# A minibinder against a bacterial HEAT repeat-containing protein

Target sequence: MDPKSLSGKFPWITKEGFFDPAQYPIDGVLKQALSNDDQQFRTGLHLLWSMYHHGRQEAAVFLLGLLVACEDDWERRIRIVEALNGVDTKPCANLLFGELRRVKSSNTTRRYLASVIKVLASLPTDLTRAGFESLAQDKSFSQKMRDKFKAVLRNDPFGDEFPW

Starting binder: MKEKVKRILENFDAEELKAMIKNFPGGSEELVEFLFEHFKILFKVDDEEELEELYEAIEELIEEILNQ

This is the structural model for those sequences.
Amino acid sequence: MDPKSLSGKFPWITKEGFFDPAQYPIDGVLKQALSNDDQQFRTGLHLLWSMYHHGRQEAAVFLLGLLVACEDDWERRIRIVEALNGVDTKPCANLLFGELRRVKSSNTTRRYLASVIKVLASLPTDLTRAGFESLAQDKSFSQKMRDKFKAVLRNDPFGDEFPW
Amino acid sequence: MKEKVKRILENFDAEELKAMIKNFPGGSEELVEFLFEHFKILFKVDDEEELEELYEAIEELIEEILNQ
């Protein structure tokens, strides 16, 4: 189908025939991101991310919502956290810091927690520095975990400590 | 229900919500309706009592943040 022939028929097709994520209906995308089908799930996450970066600020609400609504499927949670990369907002940072305090470290959750730290480390420092300083001093975390938080504060390369 | 909505929305400030509201000609009331319809899907809520709780949680928190 010629994209230019769709121009004017749908708000999400520009007059040049390009897809405009800012105009696309979010309800279908949300249903995809909630799908048990991995392809639909990944597509929904990518579309929400793209919508956010094209000016649909409410897409960030739903990316955070997907994490809040997600059960203890740690691989699925990793995909959602990875989709928060570049969502440079205080709500994103605070939710992710909350996850580090809420989710106990174990063999099952280690990869998830590493993905949370990786995304937090990629966010602007003004959103994250105080949070990492607090975590680095929190004795409820192991020394290994506190050392990871200190490494982020020193702006060290993550190397093999964060295999992502 | 109220805790889940709070975990999503509590850290948005008034400026962020006002920017969102620009996409909604009906203002904050339209934003609340939009979030309600989609949070129903997100949390798979179909019980009448939970739906009322969901709507009230969204409305209360949006109004609280905007009045900051």

All structures here are predictions, and every verdict on binding was computed from their interfaces rather than measured.

## The binder's first helix

The first variant combined Arg7 to Glu, Glu30 to Asp and Glu63 to Lys, and was predicted to weaken binding. In the binder's first helix, Arg7 had packed against the target's Val68 and formed a salt bridge with its Glu99, despite the like charge of Arg102 nearby. Glu7 kept Val68 and reached Leu95 but gave up the bridge. That loss was a plausible cause, although the other two substitutions, both away from the interface, could have contributed. The starting design remained the parent, the design on which each new variant was built.

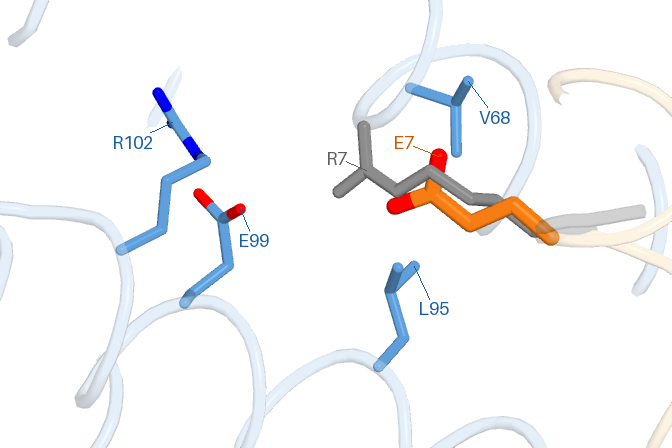
Arg7 to Glu, with the old side chain in gray, the new one in orange, and target residues Val68, Leu95, Glu99 and Arg102 in blue. Only one of the repeated predictions is pictured each time, with dashes for its possible hydrogen bonds; some don't hold up in repeat predictions, and the text doesn't count them.

Lys4 to Glu, Asn11 to Tyr and Phe43 to Ile together made binding much less likely, by the model. In the parent, Lys4 lay against the target's Val68, Phe43 covered Ala69, and Asn11 touched Pro91 while hydrogen bonding to Asn94. The variant could not be placed reliably on the target, so its contacts were unknown and no one substitution could be blamed.

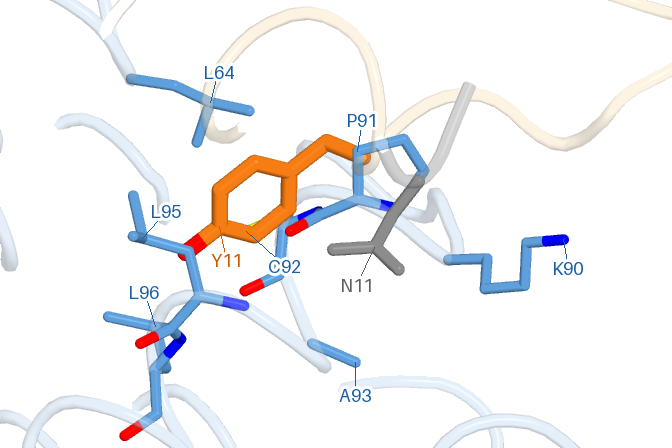
Asn11 to Tyr, overlaid on the parent's pose, near the target's Leu64, Pro91 and Leu95.

## Around the target's Pro91 and Val61

On its own, Glu16 to Asn was predicted to be severely damaging. Glu16, in the binder's second helix, had rested on the target's Pro91, whereas Asn16 only grazed Pro91 and Gln57. Asparagine is shorter and uncharged, so the position may have needed glutamate's reach, its charge, or both.

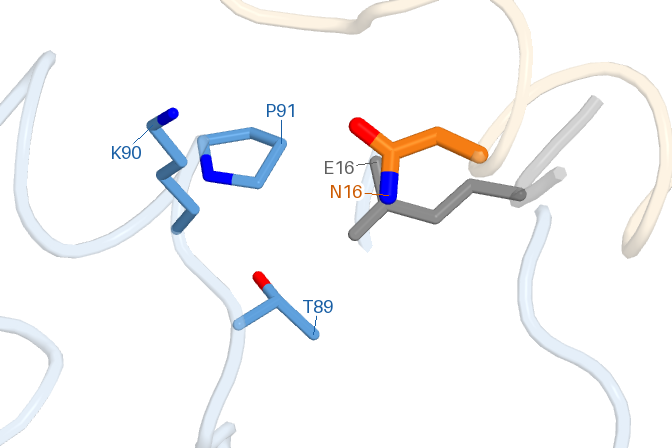
Glu16 to Asn beside the target's Thr89, Lys90 and Pro91.

Phe12 to Tyr was predicted to strengthen binding, and this variant became the parent. From the loop after the binder's first helix, Phe12 had contacted the target's Val61, Leu64 and Pro91. Tyr12 kept Val61 and Pro91 but not Leu64 in this model. The aromatic ring still suited these nonpolar neighbours, but the contacts did not reveal what the hydroxyl added.

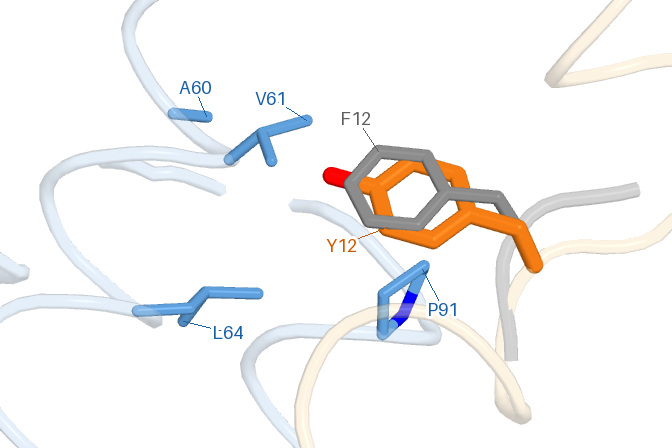
Phe12 to Tyr among the target's Ala60, Val61, Leu64 and Pro91.

Leu35 to Met was expected to hurt. In the binder's third helix, Leu35 had leaned on the target's Phe62, and the methionine touched Val61 instead. Both side chains are hydrophobic, so branched leucine may simply have fitted the aromatic ring better than a flexible, unbranched chain.

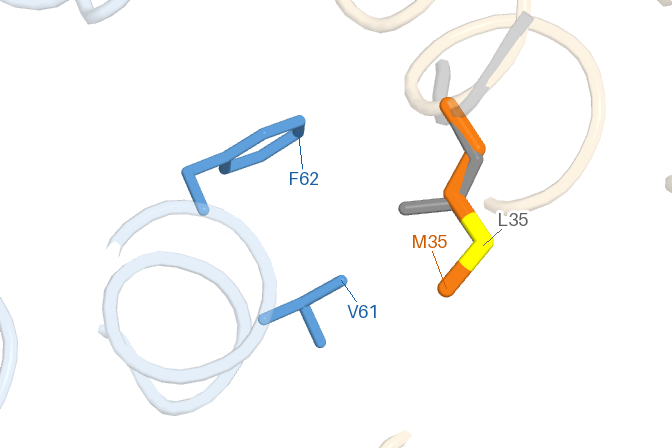
Leu35 to Met next to the target's Val61 and Phe62.

A variant carrying Tyr12 to Phe, Glu16 to Asp and Asn23 to Gln was less likely to bind, by the model. Phe12 regained the target's Leu64, and Asp16 stayed on Pro91. Gln23 preserved Asn23's hydrogen bond to the target's Gly55 backbone but lost the one to Glu58. Elsewhere, the binder's Met20 left Glu58, its Arg7 came near the positively charged Arg77, and its Asn11 gained a hydrogen bond to the Leu95 backbone. Undoing the favorable tyrosine probably accounted for part of the decline.

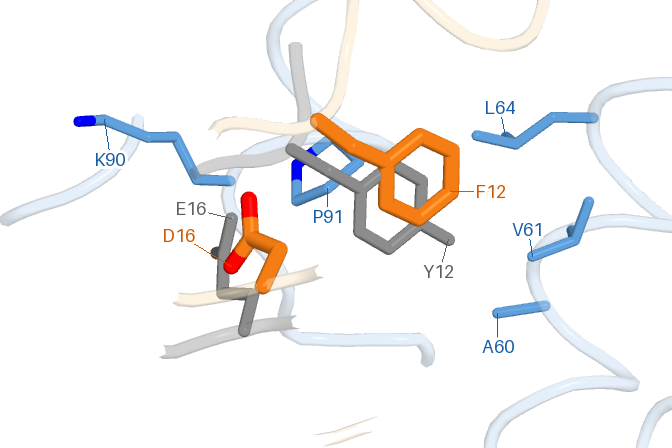
Tyr12 to Phe and Glu16 to Asp, with the target's Val61, Leu64, Lys90 and Pro91.

## The patch at Gly65 and Leu66, and its surroundings

The single substitution Leu42 to Glu was predicted to weaken binding sharply, and the model found no dependable placement for the variant. Leu42, in the binder's third helix, had covered the target's Gly65, Leu66 and Ala69. This nonpolar patch offered a carboxylate little to pair with, which probably made the charge costly.

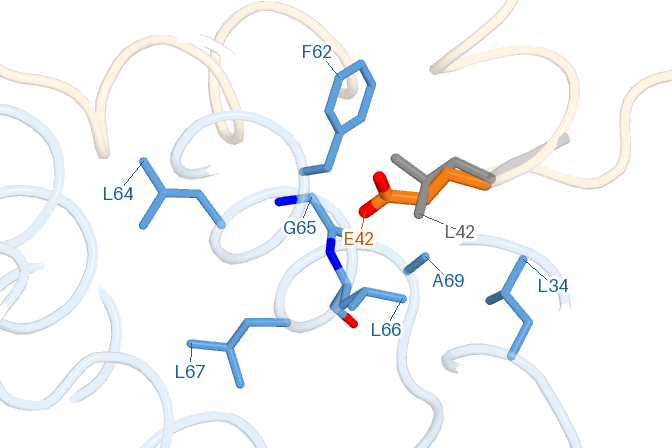
Leu42 to Glu, overlaid on the parent's pose, near the target's Phe62, Gly65, Leu66 and Ala69.

Combining Asp13 to Glu and Ala19 to Ser with Leu42 to Glu was also expected to hurt, though less severely. Here Glu42 lay against the target's Leu30, Phe62, Gly65 and Leu66, still nonpolar company. Asp13 had formed a salt bridge with the target's Lys90, which Glu13 hardly reached. Ser19 made a hydrogen bond to Gln57, which alanine had only brushed, and the binder's Ile8 picked up Leu64. These gains may have softened the penalty, but none was tested separately.

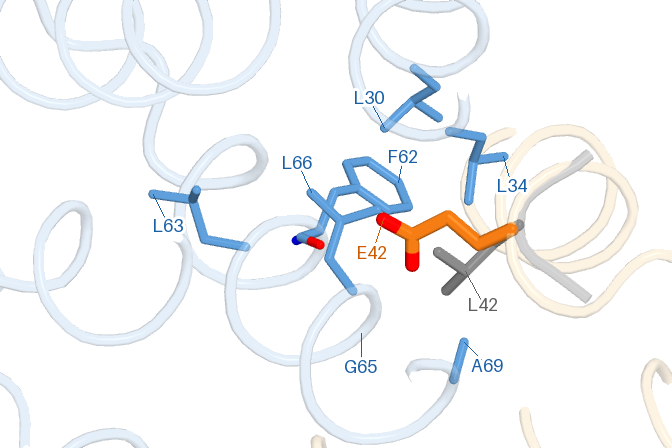
Leu42 to Glu among the target's Leu30, Phe62, Gly65, Leu66 and Ala69.

With Arg7 to Glu, Asn11 to Leu and Leu42 to Val, the binder was far less likely to bind, by the model. No trustworthy complex emerged. The new side chains could supply neither Arg7's salt bridge to the target's Glu99 nor the amide with which Asn11 might have engaged Asn94, and the residue over Gly65 and Leu66 was smaller. Their individual effects could not be separated.

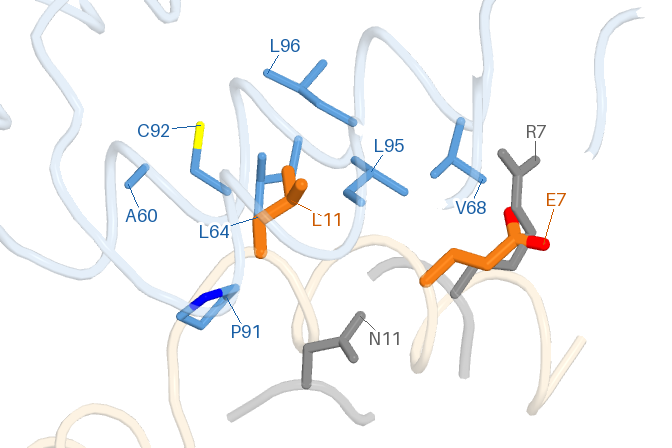
Asn11 to Leu and Arg7 to Glu, overlaid on the parent's pose, with the target's Leu64, Val68, Pro91 and Leu95.

Arg7 to Gln, Glu16 to Ile and Ala19 to Leu were together predicted to be very damaging. The variant removed the charge that paired with the target's Glu99, replaced the glutamate on Pro91, and added bulk beside Gln57. Its placement was too uncertain to show which of these mattered.

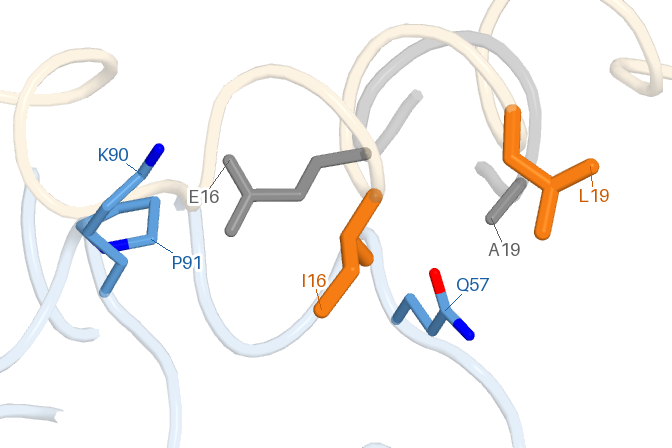
Glu16 to Ile and Ala19 to Leu, overlaid on the parent's pose, near the target's Gln57, Lys90 and Pro91.

The combination of Ile8 to Val, Phe34 to Tyr and Leu42 to Val was predicted to be advantageous, and all three were carried into the new parent. Val8 kept the target's Val68 and exchanged Gly65 for Leu64. Tyr34 held Glu58 and Phe62 but released Ile26. Val42 stayed on Gly65 and Leu66, trading Ala69 for Leu30, while the binder's Arg7 now also packed against Arg102. Smaller hydrophobic side chains may have let the helices settle closer, though no substitution could claim the gain alone. The result also suggested that Val42 had not by itself undone the earlier variant containing it.

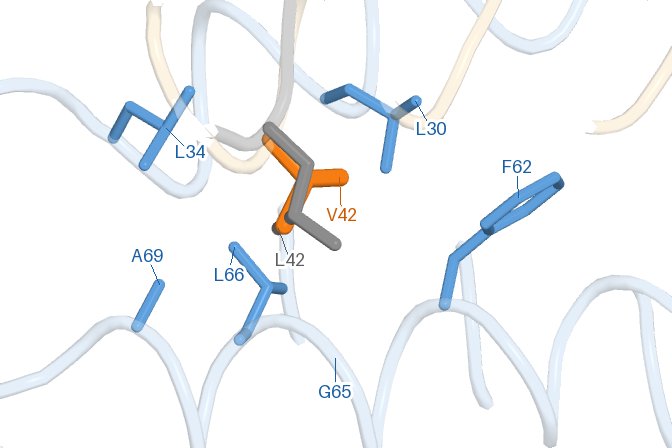
Leu42 to Val with the target's Leu30, Phe62, Gly65, Leu66 and Ala69.

## The binder's outer positions and the Pro91 side

Lys18 to Gln was predicted to be tolerated, leaving binding about the same, and was not kept. Neither residue made lasting contact with the target, consistent with a spot on the binder's second helix where one polar side chain could stand in for another.

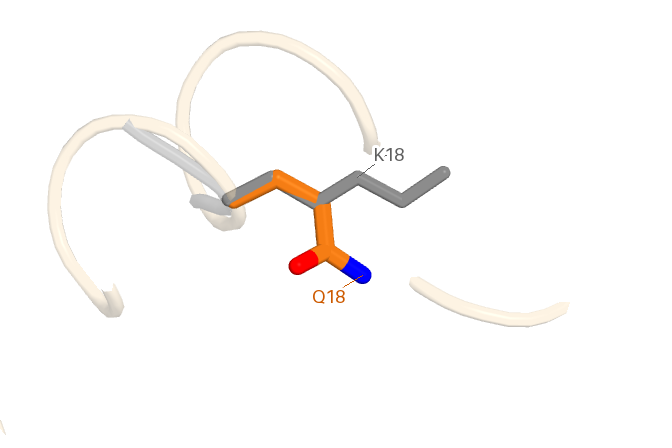
Lys18 to Gln, with no target residue close enough to be drawn.

The variant with Glu16 to Asp, Phe24 to His and Leu35 to Met was expected to hurt badly, and it had no reliable bound position. It shortened the side chain on the target's Pro91 and repeated the methionine that had been unfavorable in place of the leucine on Phe62. Phe24, in a binder loop, had no persistent target contact, so any effect of the histidine was probably indirect.

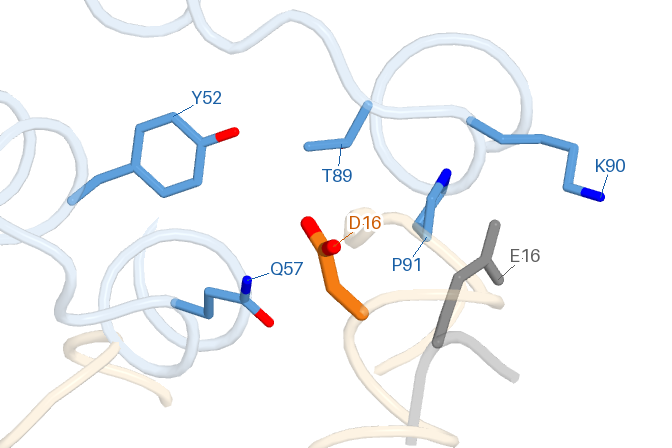
Glu16 to Asp, overlaid on the parent's pose, near the target's Gln57, Thr89, Lys90 and Pro91.

Glu63 to Val alone was predicted to weaken binding greatly. Glu63 sat in the binder's fourth helix, clear of the target, so no lost contact explained why the model could no longer settle on a complex. Valine favors helices less than glutamate does and might have disturbed the fold, but that was conjecture.

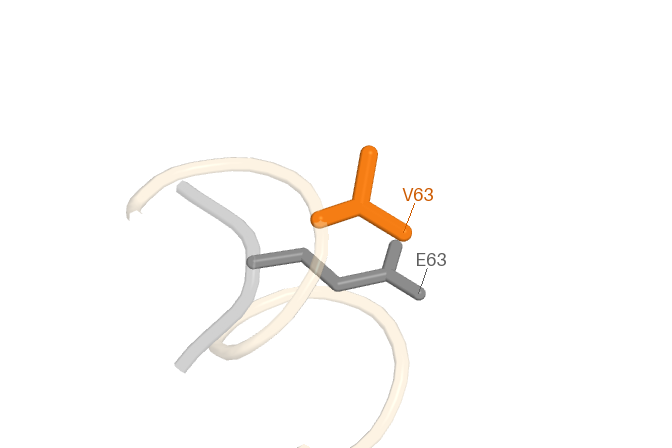
Glu63 to Val, overlaid on the parent's pose, with no target residue near enough to be drawn.

By the model, Arg7 to Lys, Asn11 to Tyr and Glu16 to Leu left the binder much less likely to bind, again without a credible placement. In the parent, Arg7 touched the target's Val68 and Arg102 and paired with Glu99. Asn11 fitted against Pro91, Asn94 and Leu95, hydrogen bonding to Asn94 through the backbone, and Glu16 also lay on Pro91. Lysine preserved the positive charge, so a bulky Tyr11 or the loss of Glu16 seemed likelier causes, though neither was isolated.

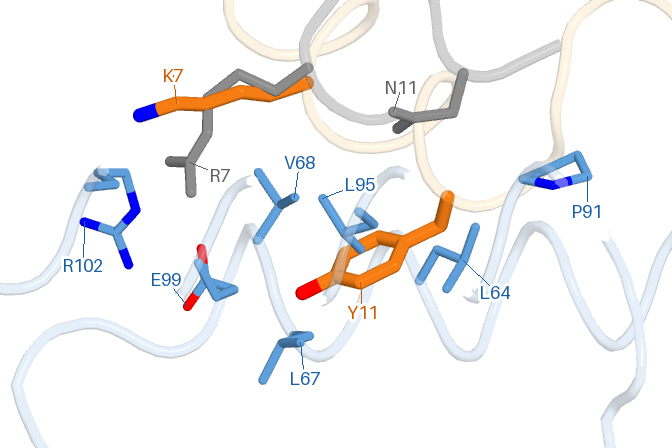
Asn11 to Tyr and Arg7 to Lys, overlaid on the parent's pose, with the target's Val68, Pro91, Leu95, Glu99 and Arg102.

Glu29 to Ala was predicted to be highly damaging. Neither side chain, in the binder's third helix, held a contact with the target, yet the interface shifted. The binder's Arg7 lost its packing against Arg102, Asn11 its backbone hydrogen bond to Asn94, and Tyr12 a contact with Leu64 that it had recovered in the parent. Phe43 gained Gly65. The contacts did not explain how the substitution caused this.

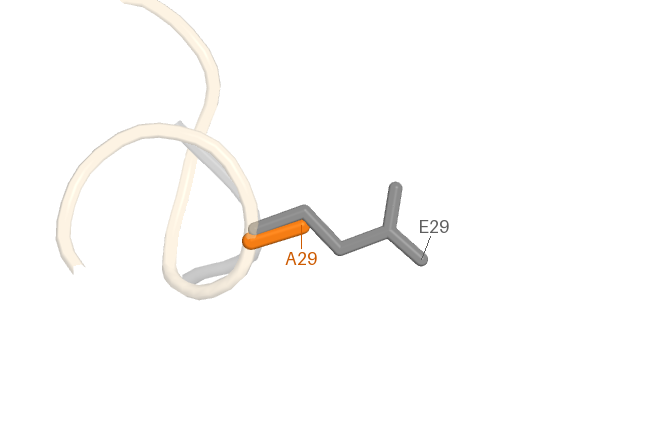
Glu29 to Ala, with no target residue within drawing range.

## The whole interface

The best design carried Ile8 to Val, Phe12 to Tyr, Phe34 to Tyr and Leu42 to Val. Its interface was modelled with confidence, and it was predicted to bind far better than the starting design.

Final binder: MKEKVKRVLENYDAEELKAMIKNFPGGSEELVEYLFEHFKIVFKVDDEEELEELYEAIEELIEEILNQ

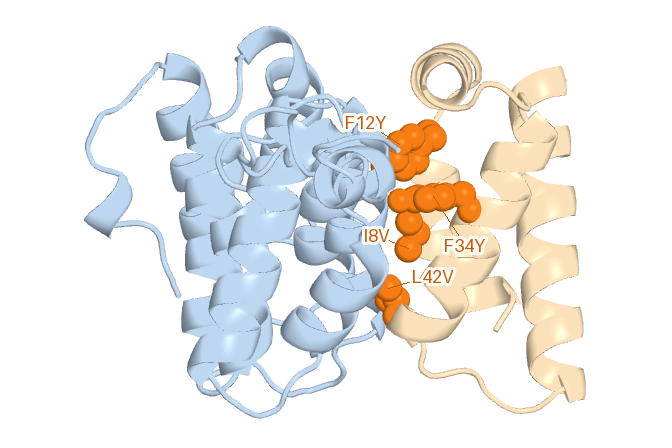
The final complex, with the target in pale blue, the binder in pale orange, and side chains that differ from the start as orange spheres.

The predictions favored nonpolar cover for the target helix running from Val61 to Ala69. On the binder, that meant aromatic Tyr12 between Val61, Leu64 and Pro91, with Tyr34, Leu35, His38 and Phe39 around Phe62, and Met20 and Phe43 toward either end. Compact valines at binder positions 8 and 42 suited this surface, although their benefit appeared only together with Tyr34.

At the edge, the predictions favored keeping the binder's Glu16 on Pro91 and its Asp13 paired with Lys90, along with Arg7 paired with Glu99 and the modestly sized Asn11 beside Asn94. Of these, only position 16 was changed alone, so the case for the others was less direct.

The models argued against a negative charge at binder position 42, methionine at 35 and asparagine at 16. They also warned against assuming that residues outside the interface were free to change: Gln18 was tolerated, but Ala29 and Val63 were each predicted to weaken binding severely.